Interviewer: An arginine in a target loop meets three acidic side chains of the starting nanobody. The target is phosphopantetheine adenylyltransferase from Klebsiella pneumoniae, an enzyme of coenzyme A biosynthesis.

Its sequence is: MSTKAIYPGTFDPITNGHIDIVTRAASMFDKVVLAIAASPSKKPMFSLDERIALAEQATAHLVNVEVIGFSDLMANFARAQQANILIRGLRAVADFEYEMQLAHMNRHLMPTLESVFLMPCKEWSFISSSLVKEVARHQGDVSHFLPANVHQALLNKLK

The starting nanobody is: DVQLVESGGGLVQPGGSLRLSCAASGRTSSIDHFGWFRQAPGKEREFIGAISSDKGYTYYALSEKGRFTISRDNSKNTLYLQMNSLRPEDTAVYYCAAEATIDALDDEGAIYWGQGTLVTVSS

The two are predicted to dock like this:
């Protein structure tokens, strides 16, 4: 039986930290869905279609990764994808308590869904999409933290 | 839920040094990163650098190479900015910022800001 995992998130935008996580997941599972949540209540900087296109370009080198947008409950999406593995990234020790609470809640709501936690390499462990956007908004150079296409798209949004 | 208070600003002569402090209070256990920014009169706020809350990894804006150092006292939830070789162009209001996780599923956080502390560099 092939293994299929979901790596969900808003990815607004996708960062090198996210790429590191999905790359690690792609080496562990037969197929990985990079699942982009519409998240309209979070008022993302990039539209869902923009986030999908950016992530597809950034993961084109990973043959077993598929980028899919969703707006349903994550549990319903996971069932539709026939996936029982949920991938989460841990950026720092401070995230651990929140991630454990989420994992317990997810197991309660969907007992067959198993959470797998992956840590990005050292270079990416201190970044997030929110920090990247805020730094760039305030004249900081964030090119190191983003795929080249994503960095260009971010600069264009900030004009 | 997170409050940041900067201190240590003041008047300093060119070539001098100053250390700014930022005390964090409230839900500080959720803070992932701290940052320093500044805003000179008539200019947009600009990024100086950031530090991770648990590992102490730092990242600096290229323009601040070697003159500014960010550090942290974990036991006090206090962030520091050491500024050396100050120039009149460093005159600005200096802001502390913190990123606190609000939705770990999405790798997103809320950004909290202090009120700022004024640094004036003049002879």
């Amino acid at each position: 039986m092939s293994t299929k995992a979901i790596y969900p998130g808003t990815f607004d935008p996708i960062t090198n930290g996210h790429i590191d996580i999905v790359t690690r997941a792609a080496s562990m599972f037969d197929k990985v869905v990079l699942a982009i949540a519409a998240s309209p209540s979070k008022k993302p900087m990039f539209s869902l279609d923009e986030r999908i296109a950016l992530a597809e370009q950034a993961t084109a080198h990973l043959v077993n990764v598929e980028v899919i947008g969703f707006s349903d409950l994550m549990a319903n999406f996971a069932r539709a994808q026939q996936a029982n593995i949920l991938i989460r990234g841990l950026r720092a020790v401070a995230d651990f308590e929140y991630e454990m609470q989420l994992a317990h809640m997810n197991r309660h709501l969907m007992p067959t869904l198993e959470s797998v936690f992956l840590m990005p390499c050292k270079e990416w462990s201190f970044i997030s999409s929110s920090l990247v956007k805020e730094v760039a908004r305030h004249q900081g150079d964030v090119s190191h933290f983003l795929p080249a296409n994503v960095h260009q798209a971010l600069l264009n949004k900030l004009k | 839920d997170v409050q940041l208070v900067e201190s240590g600003g003041g008047l300093v002569q060119p070539g001098g040094s100053l250390r700014l402090s930022c005390a964090a209070s409230g839900r500080t256990s959720s803070i992932d990163h701290f940052g320093w920014f500044r805003q000179a009169p008539g200019k947009e706020r600009e990024f100086i650098g950031a530090i991770s809350s648990d590992k102490g990894y730092t990242y600096y804006a290229l323009s601040e190479k070697g003159r500014f150092t960010i550090s942290r006292d974990n036991s006090k939830n206090t962030l520091y900015l050491q500024m050396n070789s100050l120039r009149p162009e460093d005159t600005a209001v200096y802001y502390c910022a913190a990123e606190a996780t609000i939705d770990a599923l999405d790798d997103e956080g809320a950004i909290y800001w202090g009120q700022g502390t004024l640094v004036t560099v003049s002879s």

How should we read the comparisons?

Designer: Every structure and binding outcome here comes from computation, not measurement. Each round modifies the current lead, the best design so far. Numbering runs sequentially along each chain, without an antibody scheme, and substitutions are always in the binder.

Interviewer: In CDR3, the G109 backbone hydrogen-bonds to target S130. What does G109->S do?

Designer: Predicted binding is about the same, so the starting design stays. The serine only grazes target R91, S128 and S130, apparently adding little.

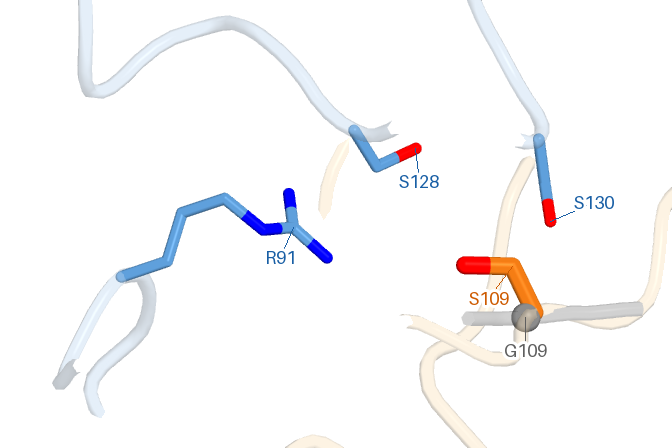
G109->S beside target R91, S128 and S130, with the old side chain gray, the new one orange and target residues blue. Here and below, any dashes link polar atoms that lie close in one sampled model; a bond that most other predictions lack is treated as absent in the text.

Interviewer: And H33->N + E99->D + E108->D? H33 in CDR1 touches target F126 and L131. In CDR3, E99 salt-bridges target R91 and hydrogen-bonds S128, while E108 hydrogen-bonds target S130.

Designer: The predicted effect is neutral, and none is kept. N33 retains the histidine's contacts. D99 keeps target S128 but loses R91, while D108 engages target S128 through S130 and K133, close to the like-charged D12. Gains and losses may cancel.

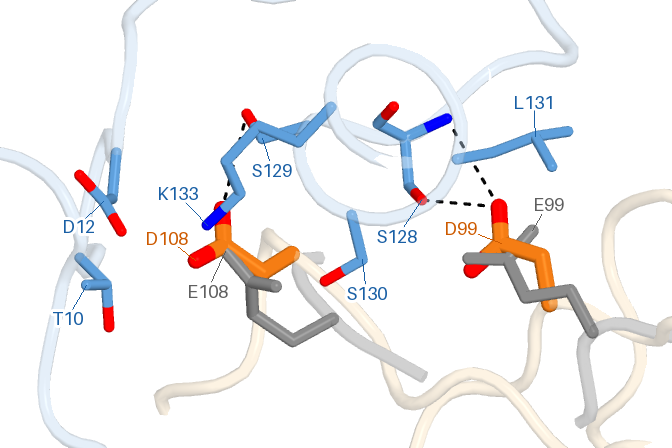
E108->D and E99->D with target D12, S128, S129, S130 and K133.

Interviewer: What about T101->R + L105->F + E108->D, all in CDR3? T101 touches target D95 and Y98, the L105 backbone bonds to target R88, and E108 to target S130.

Designer: Binding is about as likely as before, by the model, so the current lead stands. R101 salt-bridges target D95, F105 rests against target P8, A37, F70 and M74, and D108 bonds to target S128 and S130. The pose shifts and sheds some framework contacts, perhaps offsetting those additions.

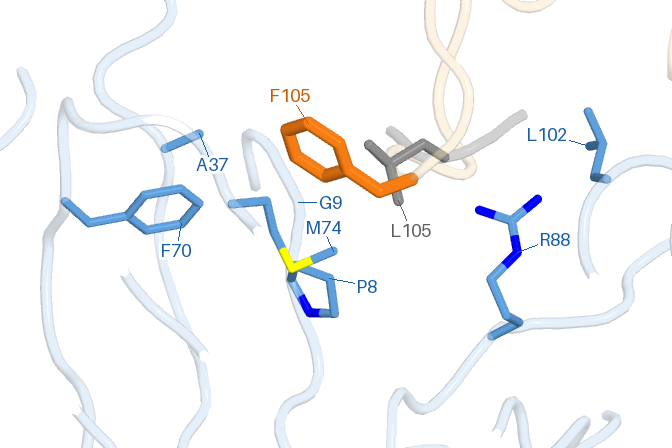
L105->F among target P8, A37, F70 and M74.

Interviewer: Suppose E99->D comes alone, shortening the acid that reaches target R91 and S128.

Designer: That is predicted to diminish binding, and no reliable pose emerges. Glutamate's extra carbon may provide useful reach, though the earlier neutral combination suggests other substitutions can compensate.

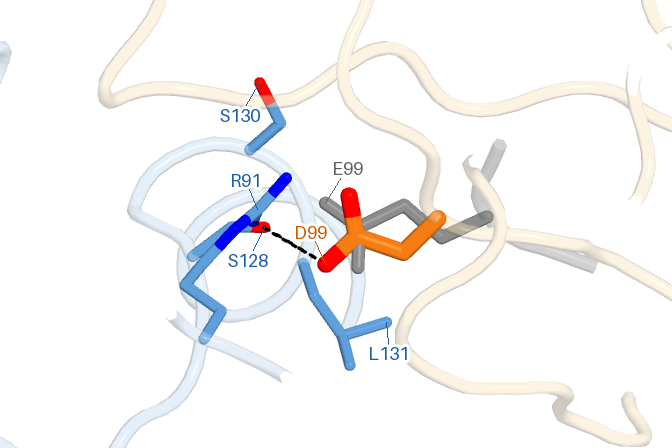
E99->D with target R91, S128, S130 and L131.

Interviewer: Take Y57->R + A104->G + D107->M. Y57 in CDR2 lies against target K122. In CDR3, the A104 backbone bonds to target R88, and D107 touches target H18, R91 and S128.

Designer: The predicted effect is negative. With the binder's placement uncertain, contacts cannot tell us which substitution is responsible.

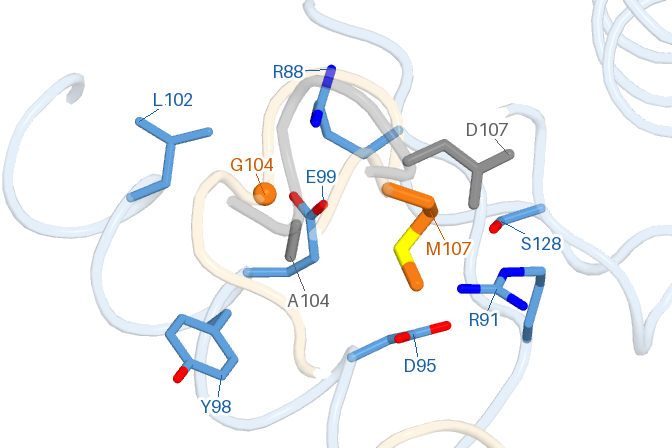
D107->M and A104->G near target R88, R91, Y98 and S128.

Interviewer: How does D32->Y + D106->N + E108->Y fare? D32 in CDR1 pairs with target R91, D106 in CDR3 holds target T10 and K42, and E108 bonds to target S130.

Designer: This design is less likely to bind, by the model, and has no dependable pose. Removing three acids, two of them in salt bridges, plausibly suits this site's basic residues poorly, but their separate effects are unknown.

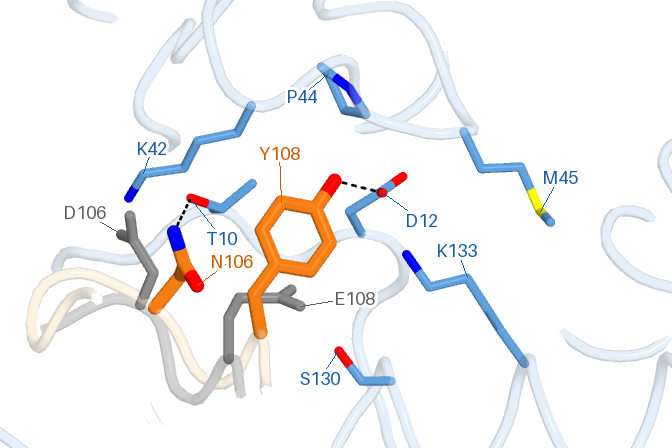
E108->Y and D106->N near target T10, K42, S130 and K133.

Interviewer: What of Y57->R + T101->R + E108->D? The old residues touch, respectively, target K122, the pair D95 and Y98, and S130.

Designer: Together they are predicted to boost binding, and all three enter the current lead. R57 adds a hydrogen bond to the target K122 backbone. R101 salt-bridges D95 and the target's own E99, despite sitting near target R91. D108 bonds to target S128 and S130. Charge matching and extra hydrogen bonds may both help, though each substitution has also appeared in a combination without a gain.

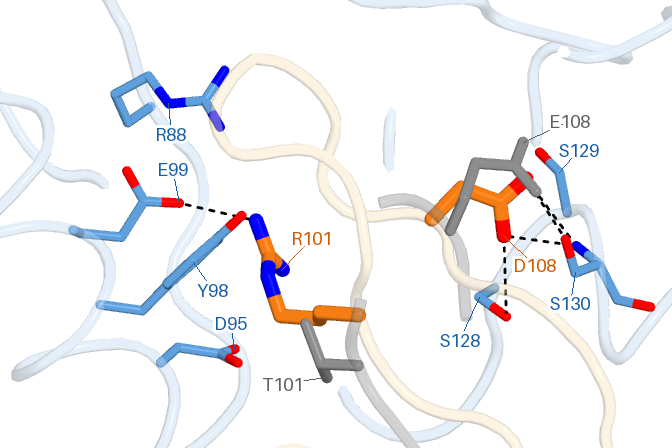
E108->D and T101->R with target D95, Y98, E99, S128 and S130.

Interviewer: From there, consider T58->I + E99->D + D103->P. T58 in CDR2 has no lasting target contact, binder E99 bonds to target S128, and D103 in CDR3 salt-bridges target K42.

Designer: The predicted effect is strongly negative, with no trustworthy pose. E99->D is a suspect, given its result alone, but the other two may contribute.

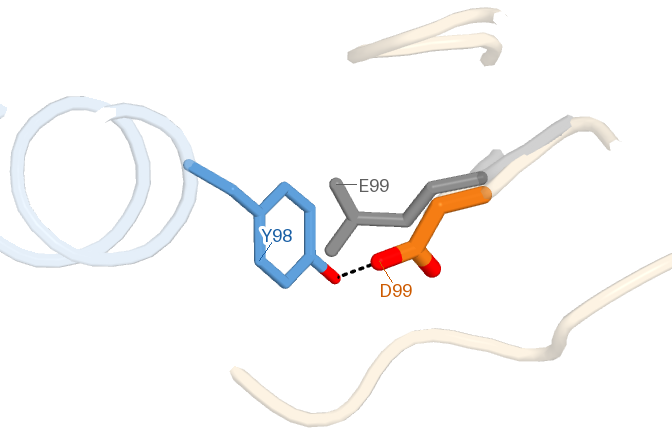
E99->D near target Y98, with the old binder overlaid on the new pose.

Interviewer: And A104->G by itself? The alanine now touches target L102, and its backbone bonds to target R88 and Y98.

Designer: Binding becomes less likely, by the model, and the pose is unresolved. Glycine removes a methyl group and frees the backbone, which may leave this version of the loop too loose.

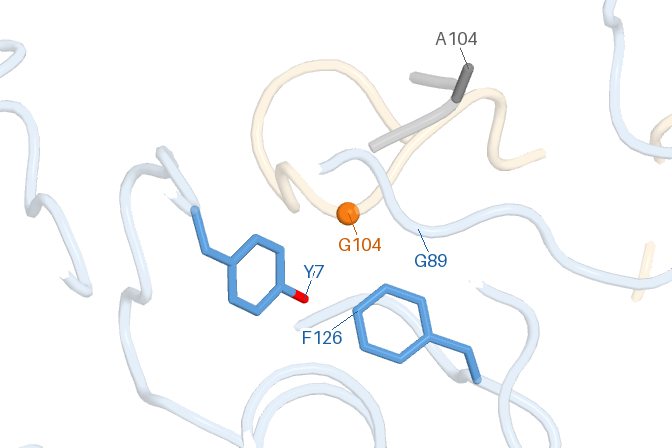
A104->G with target Y7, G89 and F126, the old binder superimposed on the new pose.

Interviewer: What happens with G56->S + A104->G + D107->M? G56 in CDR2 has no regular partner, A104 has those same contacts, and the D107 backbone bonds to target R91.

Designer: The set is predicted to diminish binding. No convincing pose explains why, although A104->G could be enough.

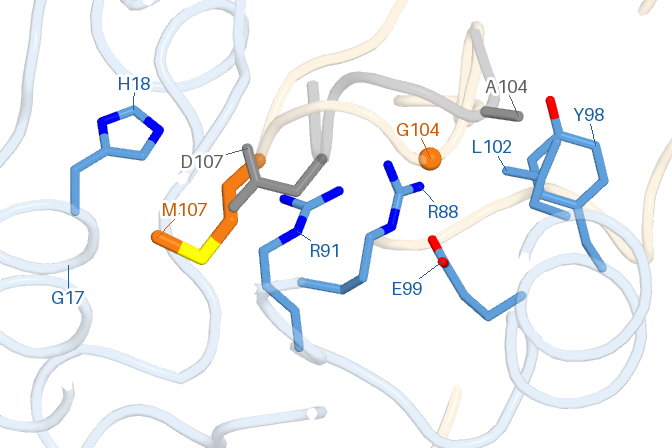
D107->M and A104->G near target H18, R88, R91 and L102.

Interviewer: Then A100->V + L105->S + D107->M, within CDR3? A100 makes no consistent contact, L105 touches target M74 and R88, and D107 has its backbone bond to target R91.

Designer: Predicted binding is essentially unchanged, so the current lead remains. V100 still finds no partner, S105 contacts target Y7, R88 and G89, and M107 settles against target G17, H18, I21 and P120. Position 107 evidently can do without an acid here, perhaps because new packing balances losses elsewhere.

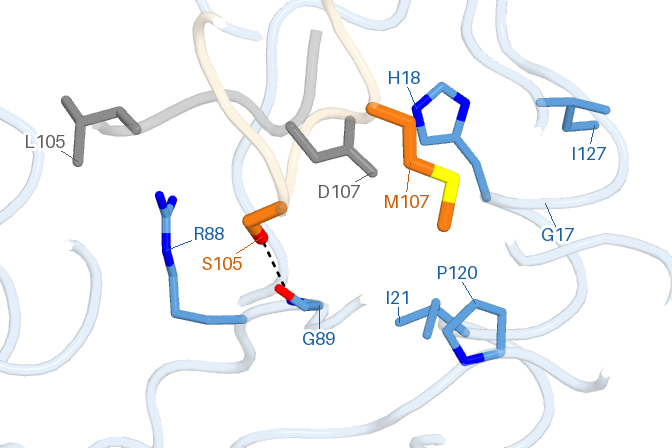
D107->M and L105->S among target H18, I21, R88, G89 and P120.

Interviewer: What does D107->P do at that residue, with its backbone bond to target R91?

Designer: Its predicted effect is negative. The bond survives, and contacts elsewhere are both gained and lost, so they offer no clear explanation. Proline may constrain this part of the loop awkwardly.

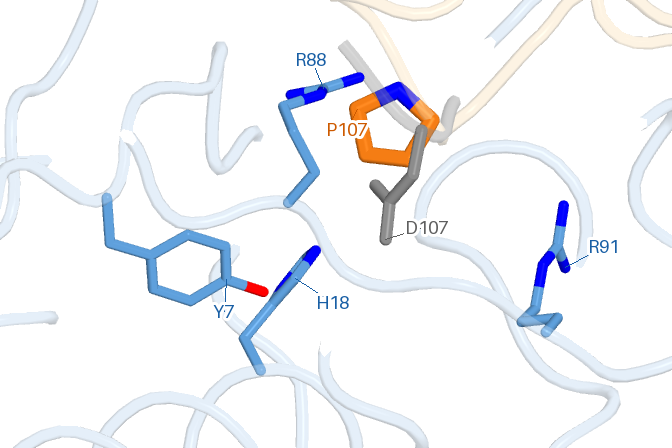
D107->P with target Y7, H18, R88 and R91.

Interviewer: How about E99->D + A104->G + D107->M? Binder E99 meets target S128, A104 meets target R88, Y98 and L102, and D107 meets target R91.

Designer: By the model, the result is less likely to bind, and it cannot be placed reliably. Two of these substitutions are unfavorable alone, and methionine apparently fails to rescue them.

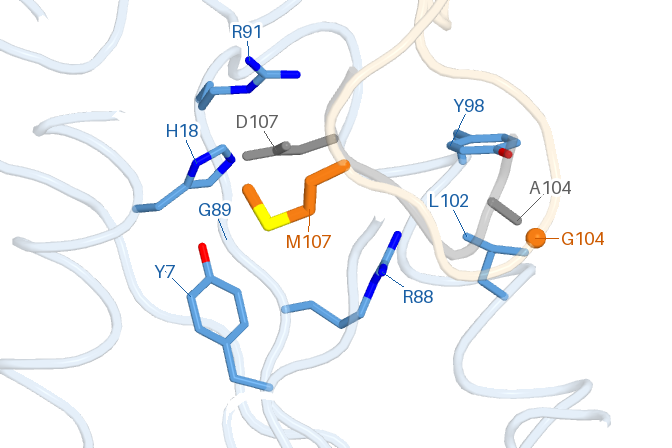
D107->M and A104->G beside target H18, R88, R91 and Y98.

Interviewer: Consider R101->I + D103->W + L105->Q. R101 pairs with target D95 and E99, D103 with target K42, and L105 touches target M74 and R88.

Designer: That is predicted to diminish binding sharply. There is no credible pose to inspect, but giving up salt bridges while adding bulk and making a nonpolar contact polar could disrupt the loop's fit.

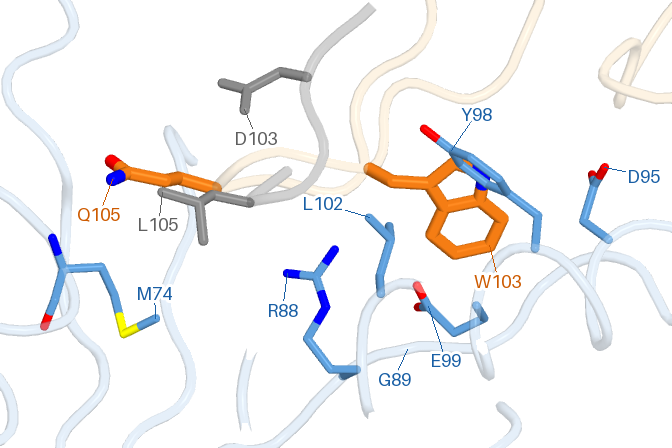
L105->Q and D103->W near target M74, R88, D95 and Y98.

Interviewer: And R57->Y + E99->D + L105->T? R57 holds target K122, binder E99 bonds to target S128, and L105 contacts target M74 and R88.

Designer: The predicted effect is probably negative, so nothing carries forward. Y57 lies against target K122 and F126 without the backbone bond, D99 keeps target S128, and T105 only brushes its neighbors. Lost packing on target M74 might matter, although serine is tolerated at 105 in another combination.

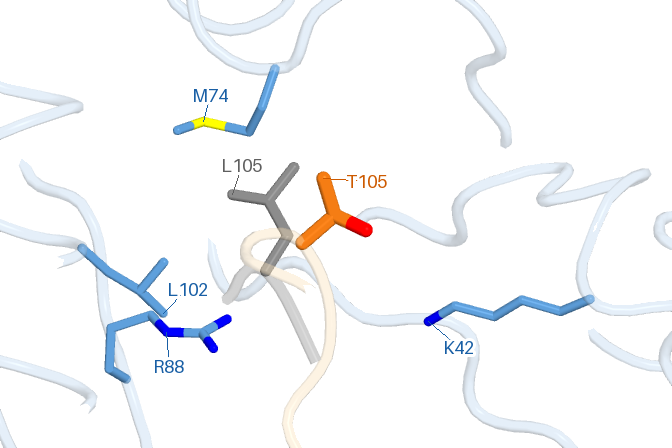
L105->T with target K42, M74, R88 and L102.

Interviewer: What comes of D103->P + A104->G + A110->E? D103 salt-bridges target K42, A104 touches target R88, Y98 and L102, and A110 in CDR3 has no stable contact.

Designer: The predicted effect is positive, and all three join the current lead. P103 rests on target Y98, G104 keeps the backbone bond to target R88, and E110 finds no steady partner. Both D103->P and A104->G appear in unfavorable rounds, so context matters. Adjacent proline and glycine may form a suitable turn, but a contribution from E110 cannot be excluded.

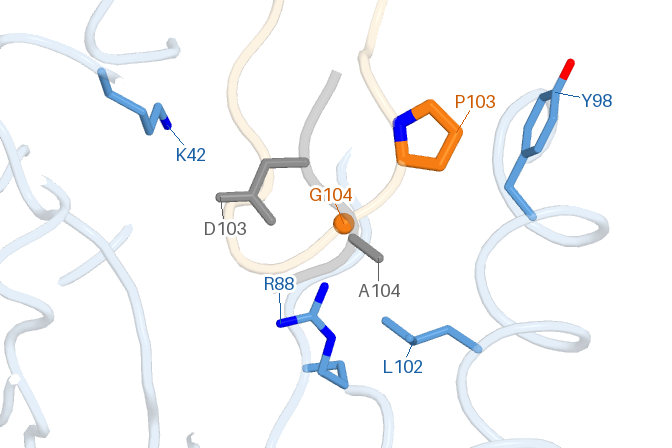
A104->G and D103->P with target K42, R88, Y98 and L102.

Interviewer: In CDR1, H33 hydrogen-bonds to the target F126 backbone and leans on F126 and L131. What does H33->P do?

Designer: The design is far more likely to bind, by the model, and becomes the current lead. Yet P33 has no persistent target contact, and binder D32 loses its salt bridge to target R91. Instead, binder F34 gains packing on target L131, binder F37 on target V135, and binder D54 salt-bridges target K122. The benefit looks indirect, possibly from a reshaped CDR1 letting nearby surfaces fit better.

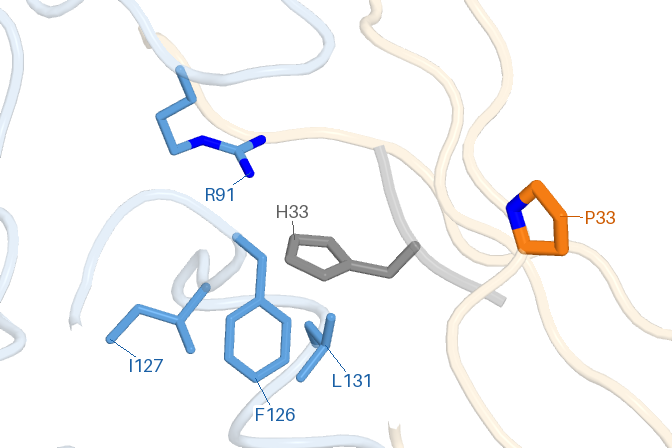
H33->P near target R91, F126, I127 and L131.

Interviewer: What about P103->D, returning aspartate where proline rests on target Y98?

Designer: It is predicted to diminish binding, so proline stays. D103 regains the salt bridge to target K42 and still touches Y98, but the pose shifts, and binder F37 and Y59 lose packing on target V135 and H144, respectively. In this background, loop shape seems to matter more than that charge pair.

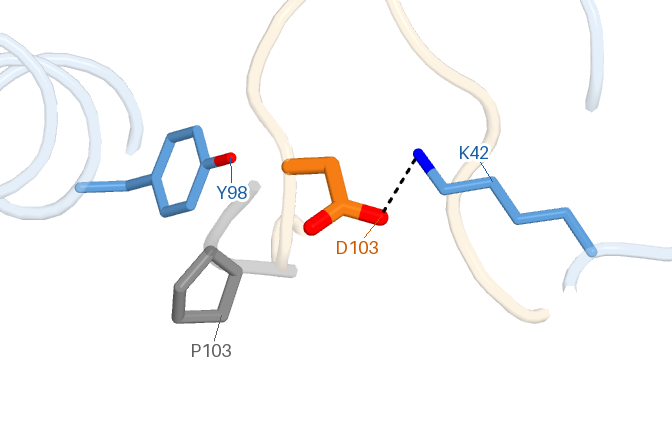
P103->D with target K42 and Y98.

Interviewer: Which design is best overall?

Designer: The one carrying H33->P + Y57->R + T101->R + D103->P + A104->G + E108->D + A110->E. By the model, it is far more likely to bind than the start, and its interface is confidently predicted.

Its sequence is: DVQLVESGGGLVQPGGSLRLSCAASGRTSSIDPFGWFRQAPGKEREFIGAISSDKGRTYYALSEKGRFTISRDNSKNTLYLQMNSLRPEDTAVYYCAAEARIPGLDDDGEIYWGQGTLVTVSS

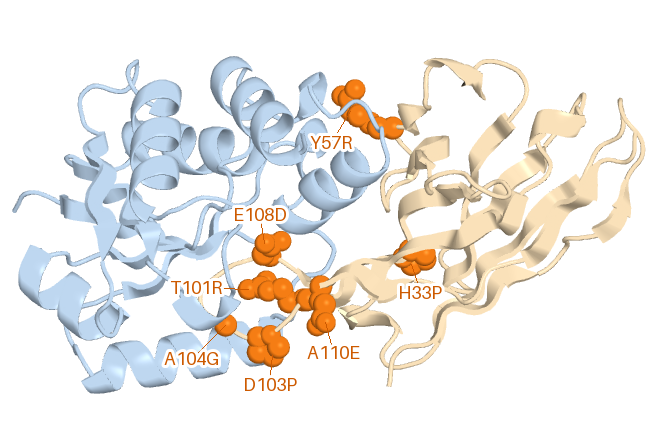
The whole final complex, with the target pale blue, the binder pale orange and side chains that differ from the start as orange spheres.

Interviewer: So what does this target want from a binder?

Designer: The predictions favor a CDR3 with well-placed acids: glutamate at 99 for target R91 and S128, aspartate at 106 for target T10 and K42, and aspartate at 108 for target S128 and S130. The loop's backbone bonds to target R88 and R91, while leucine at 105 meets target P8, G9 and M74, though other residues are tolerated there in combinations. Arginines at 57 and 101 are supported only as a set with D108.

They also favor proline at 33 and proline followed by glycine at 103 and 104, probably for shape. Around these, binder F34, Y59 and I111 and framework F37, F47 and W113 supply aromatic and nonpolar packing across target F126, L131, V135 and H138, although no round varies them.

The predictions argue against shortening binder E99, putting proline at 107, introducing G104 on its own, or stripping several charged contacts at once. An added salt bridge is not reliably favored when the rest of the interface shifts with it.